# Shaping an antibody against ribosomal protein eS17

An arginine projects from a helix of the target, the archaeal small ribosomal subunit protein eS17, and meets both chains of the starting antibody Fv.

Target sequence: MGNIRPTFIKRSAIEILKRYPDQFTDDFDENKVMLDRIAEIQSKSLRNKVAGYITRYRHILARKI

Starting design: VH: QVQLVQSGAEVKKPGSSVKVSCKASGGSIILQPISWVRQAPGQGLEWMGWILGLAGETNYAQKFQGRVIITADESSNTAYMELNSLKSEDTAVYYCAKLAHFFPGLSFPHPEEPDDIWGQGTMVTVSS VL: DIVLTQTPLSLPVSLGDQASISCRSSQSLVSSNGFTVLHWYLQKPGQSPKLLIYKVSNRQSGVPDRFSGSGSGTDFTLKISRVEAEDLGVYFCSQEFFDSRYTFGAGTKLELK

Computed backbone of the complex, before any changes:
């Protein structure tokens, strides 16, 4: 029940960043809005978790560049 | 499209360790979830684990927990699989692969084929 | 870990035969979101495995329509309507979804009589 592991959410966030490298920022609230525009997501909770990881990974990628 | 090229065949003694490399081209290794899958001669496929380099995270099959270490090095664009305490039953071809993954609860407007990218395989022979 | 049991382990055929391969899971592969992440691979002699069917019934690009997958819950089937020489090799089912761990069936060798 509720079988989506954090690992799947992390993989989803990284794939989204790979597909849309220029669409996301270091701002969680902006990333929530952008994610709603580019993907159909079954729940707000899932969207928020994915957006959170997108924001975290965006910071990590920006540091390396 | 990402391509995966593995290190060459190895012959090892029981009790030793092996470290197989998997170099990516056409994309950054840390953006590629990389699995390791082995196949003993005449046998089926065994998934060993994967690494998600950007997240700094690994996941290992229960059978290999404690014996396998999977790493990724961004600067060389290479993933590694190290298997410790080798036995003759570890004789196998070891593959790195980007396996199919599906996003439950998410739909994208763009169709994209599932991942199916395999290295060429690395034969590891463990002989007494 | 989820165990996938394939039957038969060896399937001798003549070219043009229909072939049917079964994969049974030790637990249901249906997620709470209704997704089923059961896949089929073909490994030809001397080659790396190649994805054939994903999510039970979807053919990978370049896979002929003589291949079809079906099933739900714990029972899944791969069918080949007319076997051709290029279809010979070992077929594996696999799953990934529930615990972020992949498992494979033991394989079914499709070979000439």
């Amino acid at each position: 029940m509720g079988n989506i592991r954090p690992t799947f959410i992390k993989r989803s966030a990284i794939e989204i960043l790979k597909r849309y490298p220029d669409q996301f920022t270091d701002d969680f609230d902006e990333n929530k809005v952008m994610l709603d525009r580019i993907a159909e997501i079954q729940s707000k909770s899932l969207r928020n978790k994915v957006a959170g990881y997108i924001t975290r990974y965006r910071h990590i990628l920006a540091r390396k560049i | 499209q990402v391509q995966l090229v593995q290190s060459g065949a190895e012959v090892k003694k029981p009790g030793s360790s092996v470290k197989v490399s998997c170099k990516a081209s056409g994309g950054s290794i840390i953006l590629q979830p990389i699995s390791w899958v082995r196949q003993a001669p005449g046998q089926g496929l065994e998934w060993m684990g994967w690494i998600l380099g950007l997240a700094g995270e690994t996941n290992y099959a229960q059978k290999f927990q404690g014996r396998v270490i999977i790493t990724a090095d961004e600067s060389s664009n290479t993933a590694y699989m190290e298997l410790n305490s080798l036995k003759s039953e570890d004789t196998a071809v070891y593959y790195c692969a980007k396996l199919a993954h599906f996003f439950p609860g998410l739909s994208f407007p763009h169709p994209e084929e599932p991942d199916d990218i395999w290295g060429q395989g690395t034969m590891v022979t463990v002989s007494s | 870990d989820i165990v996938l049991t394939q039957t038969p382990l060896s399937l001798p055929v003549s070219l043009g035969d229909q072939a049917s391969i079964s994969c049974r899971s030790s637990q249901s592969l249906v997620s709470s979101n209704g997704f089923t992440v059961l896949h089929w691979y073909l490994q030809k002699p001397g080659q790396s495995p190649k994805l054939l069917i994903y999510k039970v019934s979807n053919r990978q690009s370049g896979v002929p329509d003589r291949f079809s997958g079906s099933g739900s819950g714990t029972d899944f089937t791969l069918k080949i309507s007319r076997v051709e020489a290029e279809d010979l090799g070992v077929y594996f089912c696999s799953q990934e979804f529930f615990d972020s761990r992949y498992t494979f069936g033991a394989g079914t060798k499709l070979e000439l009589k």

That arginine is R11, and the site extends from its helix to a short strand, A39 to I41. Antibody residues are marked heavy or light and numbered sequentially along each chain; unmarked residues belong to the target. All structures and outcomes here are computed, and none has been confirmed by experiment. Each trial edits the baseline, the best design so far.

## Trial 1

Heavy P109→I replaces a CDR-H3 proline that only grazes Y20 and I38. The variant is predicted to bind better and becomes the baseline. The isoleucine rests against I38 and A39 and forms a backbone hydrogen bond with I38. Proline lacks an amide hydrogen, so replacing it probably lets the loop pair further along the target strand.

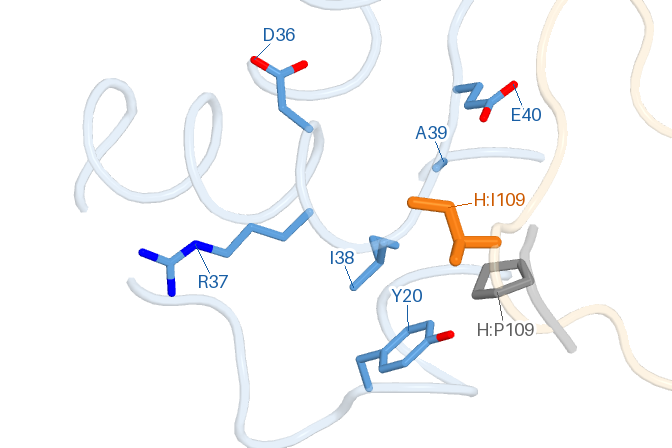
Heavy P109→I near I38 and A39, with the old side chain gray, the new one orange and target residues blue. In every panel, a dashed line is a polar contact in that particular model; the text follows the consensus of the predictions, so the two can differ.

## Trial 2

Heavy I30→W/G105→N changes an isoleucine lightly touching I14, L61 and K64, and a glycine whose backbone bonds to Q42. The modelled interaction gets weaker, and both edits are dropped. Asparagine keeps the bond and reaches L46, while tryptophan merely brushes K64. Heavy L52 loses K10 and heavy F108 loses I38, which may outweigh the gain.

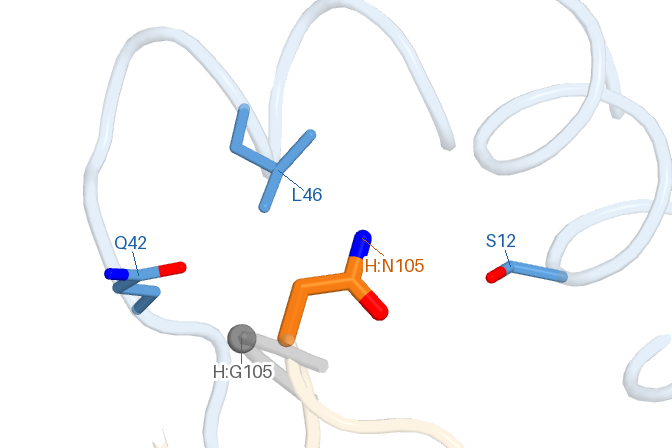
Heavy G105→N with S12, Q42 and L46.

## Trial 3

Heavy G105→P/E112→W and light Y102→W alter the same glycine, a glutamate against R19 and a tyrosine just reaching R11. The set is predicted to be tolerated, and the baseline stays. Proline keeps the Q42 bond and adds I4 and L46, while heavy W112 meets E15 and R19. Heavy F103 loses R11 and E15, perhaps cancelling those gains.

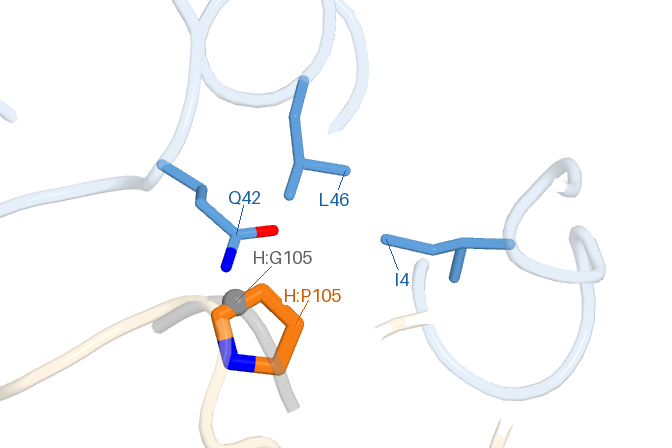
Heavy G105→P among I4, Q42 and L46.

## Trial 4

Heavy H110→E and light S32→G replace a histidine without a stable partner and a serine grazing G2. The pair is superior by the score and is carried forward. Glutamate sits at the fringe of R19 and Y20, and glycine makes no lasting contact. Attraction to R19 is plausible, but the contacts do not explain the gain.

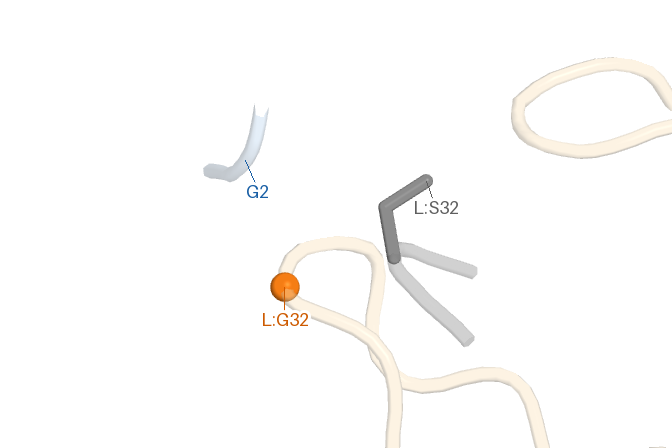
Light S32→G near G2, with the old binder laid onto the new pose.

## Trial 5

Heavy P33→R/S107→R changes a proline lying against R11 and a serine whose backbone pairs with E40. This design is predicted to bind worse and is set aside. Heavy R107 keeps the pairing and adds a salt bridge to E40, but heavy R33 brings positive charge close to R11. That repulsion is the likelier cause.

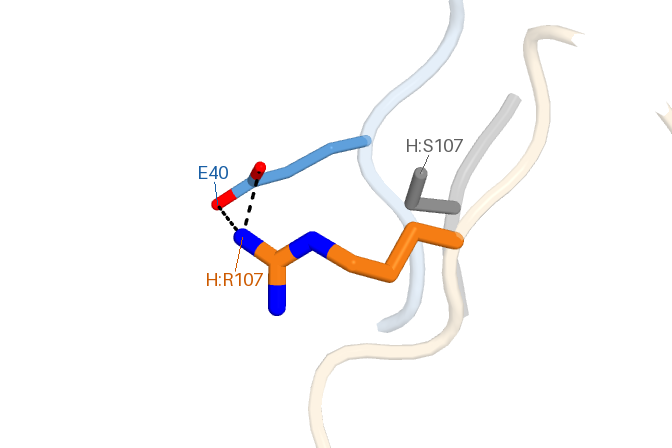
Heavy S107→R beside E40.

## Trial 6

Heavy H101→D/G105→S and light F98→E replace residues that, respectively, hydrogen-bond to R11, pair with Q42 and lean on R5. Predicted binding is essentially unchanged, so the baseline stands. Aspartate forms a salt bridge with R11, and serine adds F8 contact and further bonding to Q42. The glutamate leaves R5, so gains and losses may balance.

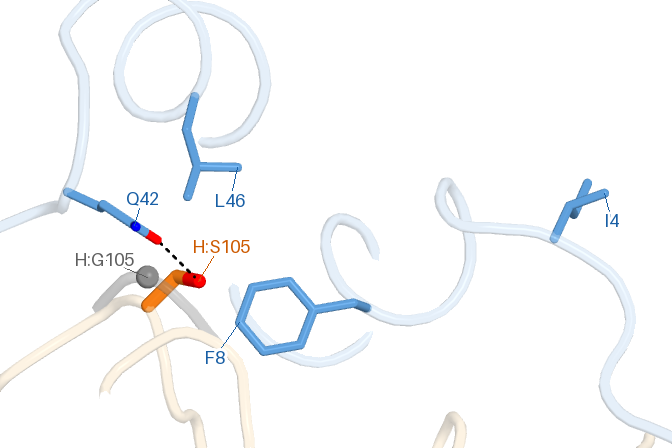
Heavy G105→S with F8 and Q42.

## Trial 7

Heavy F103→S/S107→I and light E96→D change a ring spanning R11, S12 and E15, the backbone partner of E40, and a glutamate salt-bridged to R11. The modelled interaction gets much weaker, and the edits are discarded. The pose shifts and all those contacts vanish: serine meets F8, and isoleucine meets F8, I41 and L46. The antibody probably loses its anchors on helix and strand together.

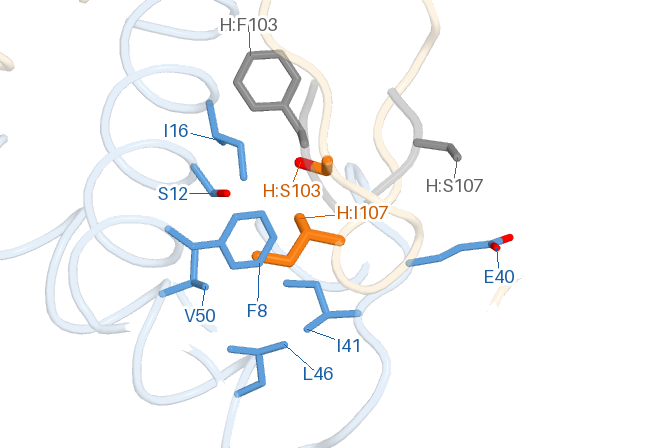
Heavy F103→S/S107→I near F8, I41 and L46, with the old binder laid onto the new pose.

## Trial 8

Heavy L52→Y/F108→Q replaces a leucine touching K10, R11 and I14, and a phenylalanine nestled among E15, I16, R19, Y20 and I38. The pair is predicted to be severely damaging and is not kept. Tyrosine loses K10, while glutamine turns to A39 and hydrogen-bonds to E40. Vacating the largely hydrophobic groove between helix and strand is a likely cost, although neither edit is tested alone.

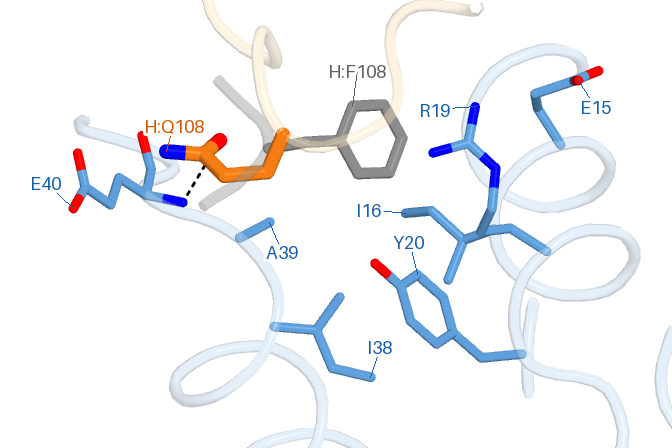
Heavy F108→Q with I16, R19, Y20, A39 and E40.

## Trial 9

Heavy H101→Q/L106→I/S107→R alters the histidine bonded to R11, a leucine against A39 and I41, and the serine paired with E40. Together the edits are predicted to improve binding, and all enter the baseline. Glutamine hydrogen-bonds to R11 and E15, isoleucine contacts F8 and I41, and arginine adds an E40 salt bridge to the backbone pairing. An amide can both donate and accept hydrogen bonds, which may suit the oppositely charged R11 and E15, though no edit can take sole credit. The result also strengthens suspicion of heavy P33→R in trial 5.

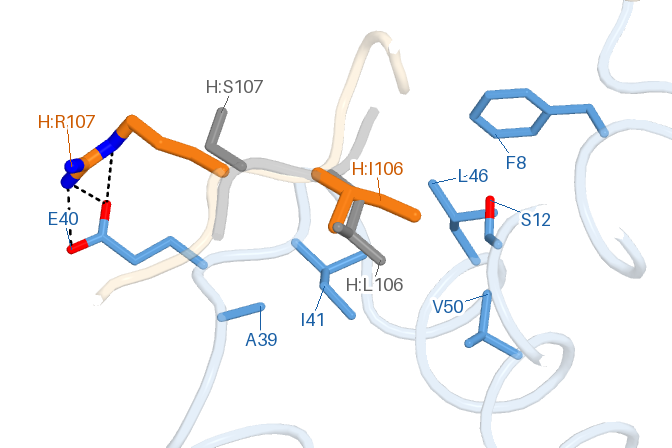
Heavy L106→I/S107→R with F8, E40 and I41.

## Trial 10

Heavy L52→D/I106→V/F108→Y changes the leucine on K10, R11 and I14, the isoleucine on F8 and I41, and the ring on I16, R19 and I38. The variant is far inferior by the score and is rejected. Aspartate gains an R11 salt bridge but gives up K10 and I14, valine makes only glancing contacts, and tyrosine trades I38 for Y20. The new charge pair apparently cannot repay the lost nonpolar contact.

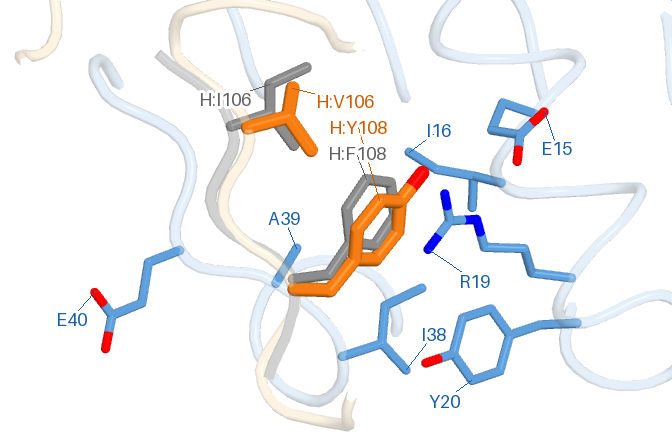
Heavy I106→V/F108→Y with I16, R19, Y20 and I38.

## Trial 11

Heavy K98→W removes a positive charge lying near the similarly charged K18. The edit is predicted to be neutral and is not adopted. Tryptophan finds no consistent partner, which suggests that any repulsion here costs little.

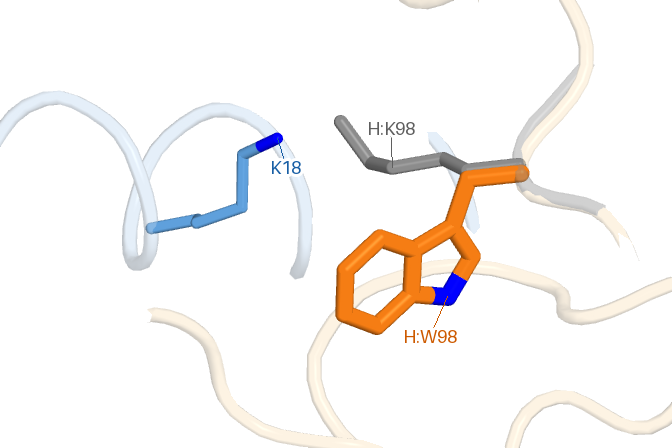
Heavy K98→W and the target's K18.

## Trial 12

Heavy I106→H/R107→Q and light D99→Y replace the isoleucine against F8 and I41 and the residues salt-bridged to E40 and R5. They are predicted to impair binding greatly, and the baseline holds. In a shifted pose, histidine meets E15, glutamine skims F8 and light Y99 makes a backbone hydrogen bond with R11. Loss of the salt bridges and E40 backbone pairing probably unseats the antibody.

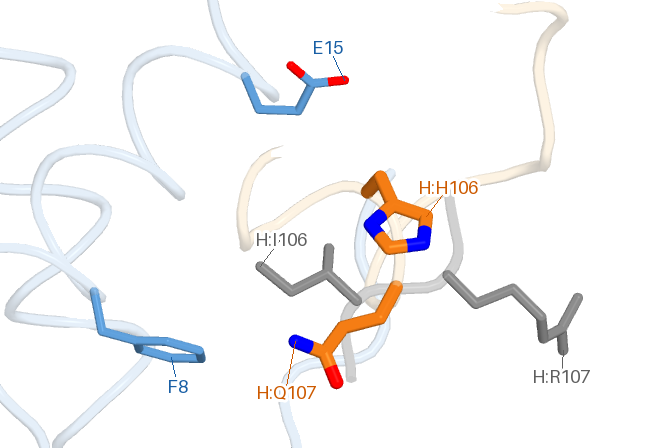
Heavy I106→H/R107→Q near F8 and E15, with the old binder laid onto the new pose.

## Trial 13

Heavy W50→N shrinks a CDR-H2 residue resting on T7. The modelled interaction is about as strong as before, and the baseline is retained. Asparagine has no persistent contact, while heavy E57 settles against K10 and heavy Q101 against R11. The large ring appears dispensable.

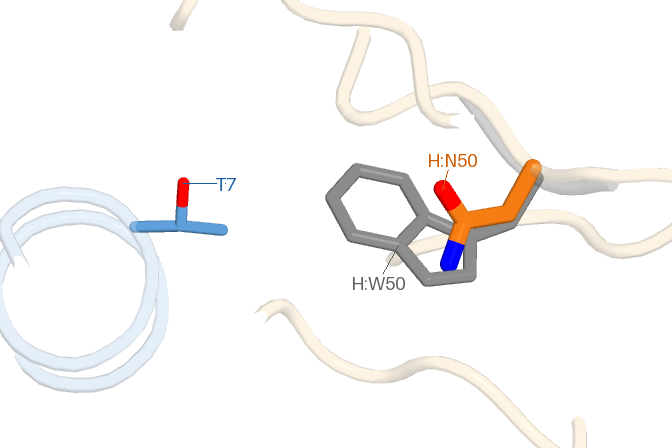
Heavy W50→N and the target's T7.

## Trial 14

Heavy F103→Y/P104→Y and light D99→H change the ring across F8, R11, S12 and E15, a proline on F8, and the aspartate paired with R5. The design is predicted to bind much worse and is dropped. The tyrosines retain their predecessors' contacts, but histidine offers R5 a hydrogen bond in place of a salt bridge. Heavy Q101 also loses its E15 bond and heavy E112 its R19 salt bridge, so disrupted polar contacts may be responsible.

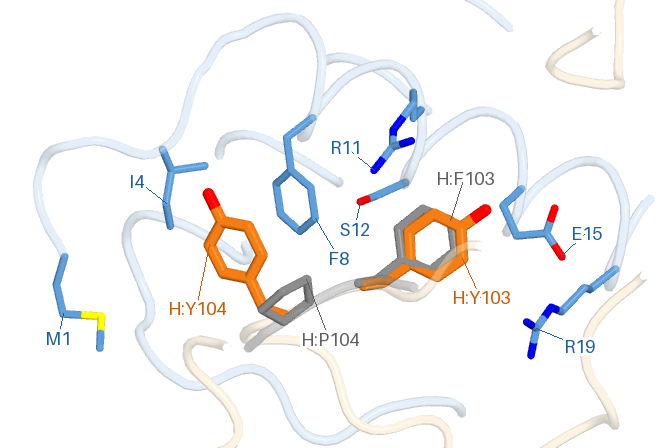
Heavy F103→Y/P104→Y with I4, F8, R11 and E15.

## Trial 15

Heavy I109→K and light R101→E replace the backbone partner of I38 and an arginine with no regular target contact. The pair is predicted to be tolerated, leaving the baseline in place. Lysine preserves the I38 bond, lies along R37 to A39 and bonds to the D36 backbone. This supports the inference that backbone pairing matters more here than side-chain identity.

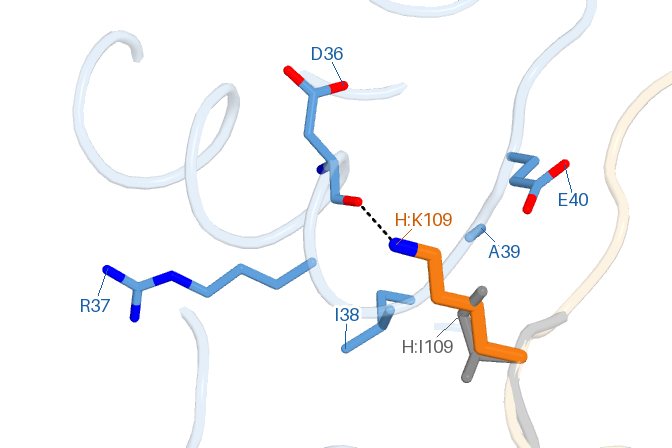
Heavy I109→K alongside D36 to E40.

## Trial 16

Heavy G105→K/F108→I/E112→Y alters the glycine paired with Q42, the ring on I16, R19 and I38, and the glutamate salt-bridged to R19. The result is inferior by the score and is not kept. Lysine preserves the Q42 bond and adds contacts, but isoleucine reaches only I16 and Y20, and tyrosine touches R19 without pairing its charge. A looser hold on R19 may explain the decline.

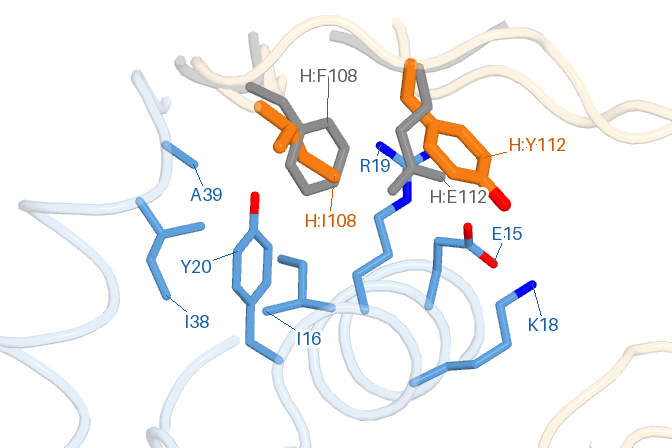
Heavy F108→I/E112→Y with I16, R19 and Y20.

## Trial 17

Heavy G105→E/I106→K/R107→Y rewrites the segment bonded to Q42 and E40 and resting on F8 and I41. The modelled interaction gets far weaker, so the edits are discarded. Glutamate disengages, lysine only brushes E40, and tyrosine moves to S12, I41 and L46. Backbone pairing with Q42 and E40 disappears, plausibly because a charged residue fits poorly in the isoleucine's nonpolar seat.

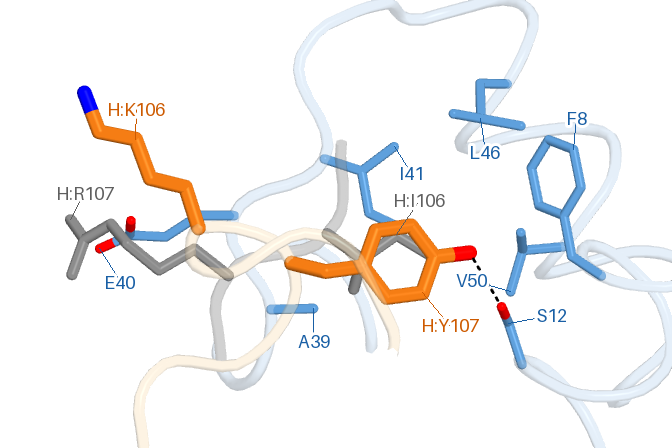
Heavy I106→K/R107→Y with S12, E40, I41 and L46.

## Trial 18

Heavy P104→M and light N33→S replace the proline on F8 and an asparagine at the edge of Q42. The pair is predicted to impair binding and is dropped. Methionine still meets F8, while serine leaves the target. The contacts explain little, though proline's rigidity may help shape the loop.

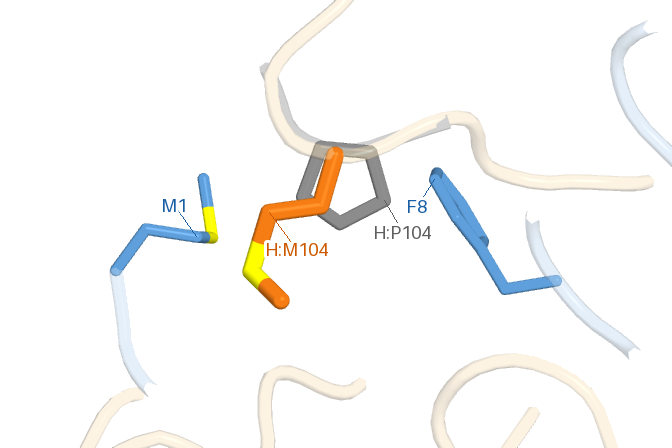
Heavy P104→M with M1 and F8.

## What the target wants

The best design is that of trial 9, predicted to bind far better than the start, with a confidently modelled interface. It carries heavy H101→Q/L106→I/S107→R/P109→I/H110→E and light S32→G.

Final design: VH: QVQLVQSGAEVKKPGSSVKVSCKASGGSIILQPISWVRQAPGQGLEWMGWILGLAGETNYAQKFQGRVIITADESSNTAYMELNSLKSEDTAVYYCAKLAQFFPGIRFIEPEEPDDIWGQGTMVTVSS VL: DIVLTQTPLSLPVSLGDQASISCRSSQSLVSGNGFTVLHWYLQKPGQSPKLLIYKVSNRQSGVPDRFSGSGSGTDFTLKISRVEAEDLGVYFCSQEFFDSRYTFGAGTKLELK

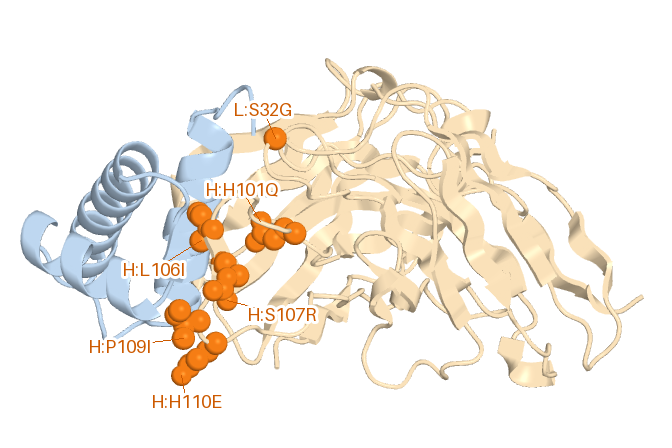
The final complex, with the target pale blue, the binder pale orange and side chains that differ from the start as orange spheres.

The predictions favor a CDR-H3 that runs along the target strand, with the backbones of heavy 105, 107 and 109 bonded to Q42, E40 and I38. Heavy 109 accepts isoleucine or lysine in place of proline. Around this pairing they favor nonpolar side chains: isoleucine at heavy 106 against F8 and I41, phenylalanine at heavy 103 and 108, proline at heavy 104 and leucine at heavy 52. The preferred polar partners are glutamine at heavy 101 for R11 and E15, arginine at heavy 107 for E40, and acids at heavy 112 and light 99 for R19 and R5.

Most of these preferences are inferred from grouped edits. With that caution, the predictions argue against placing positive charge beside R11, putting polar residues at heavy 106 or 108, or accepting new side-chain contacts at the cost of the backbone pairing.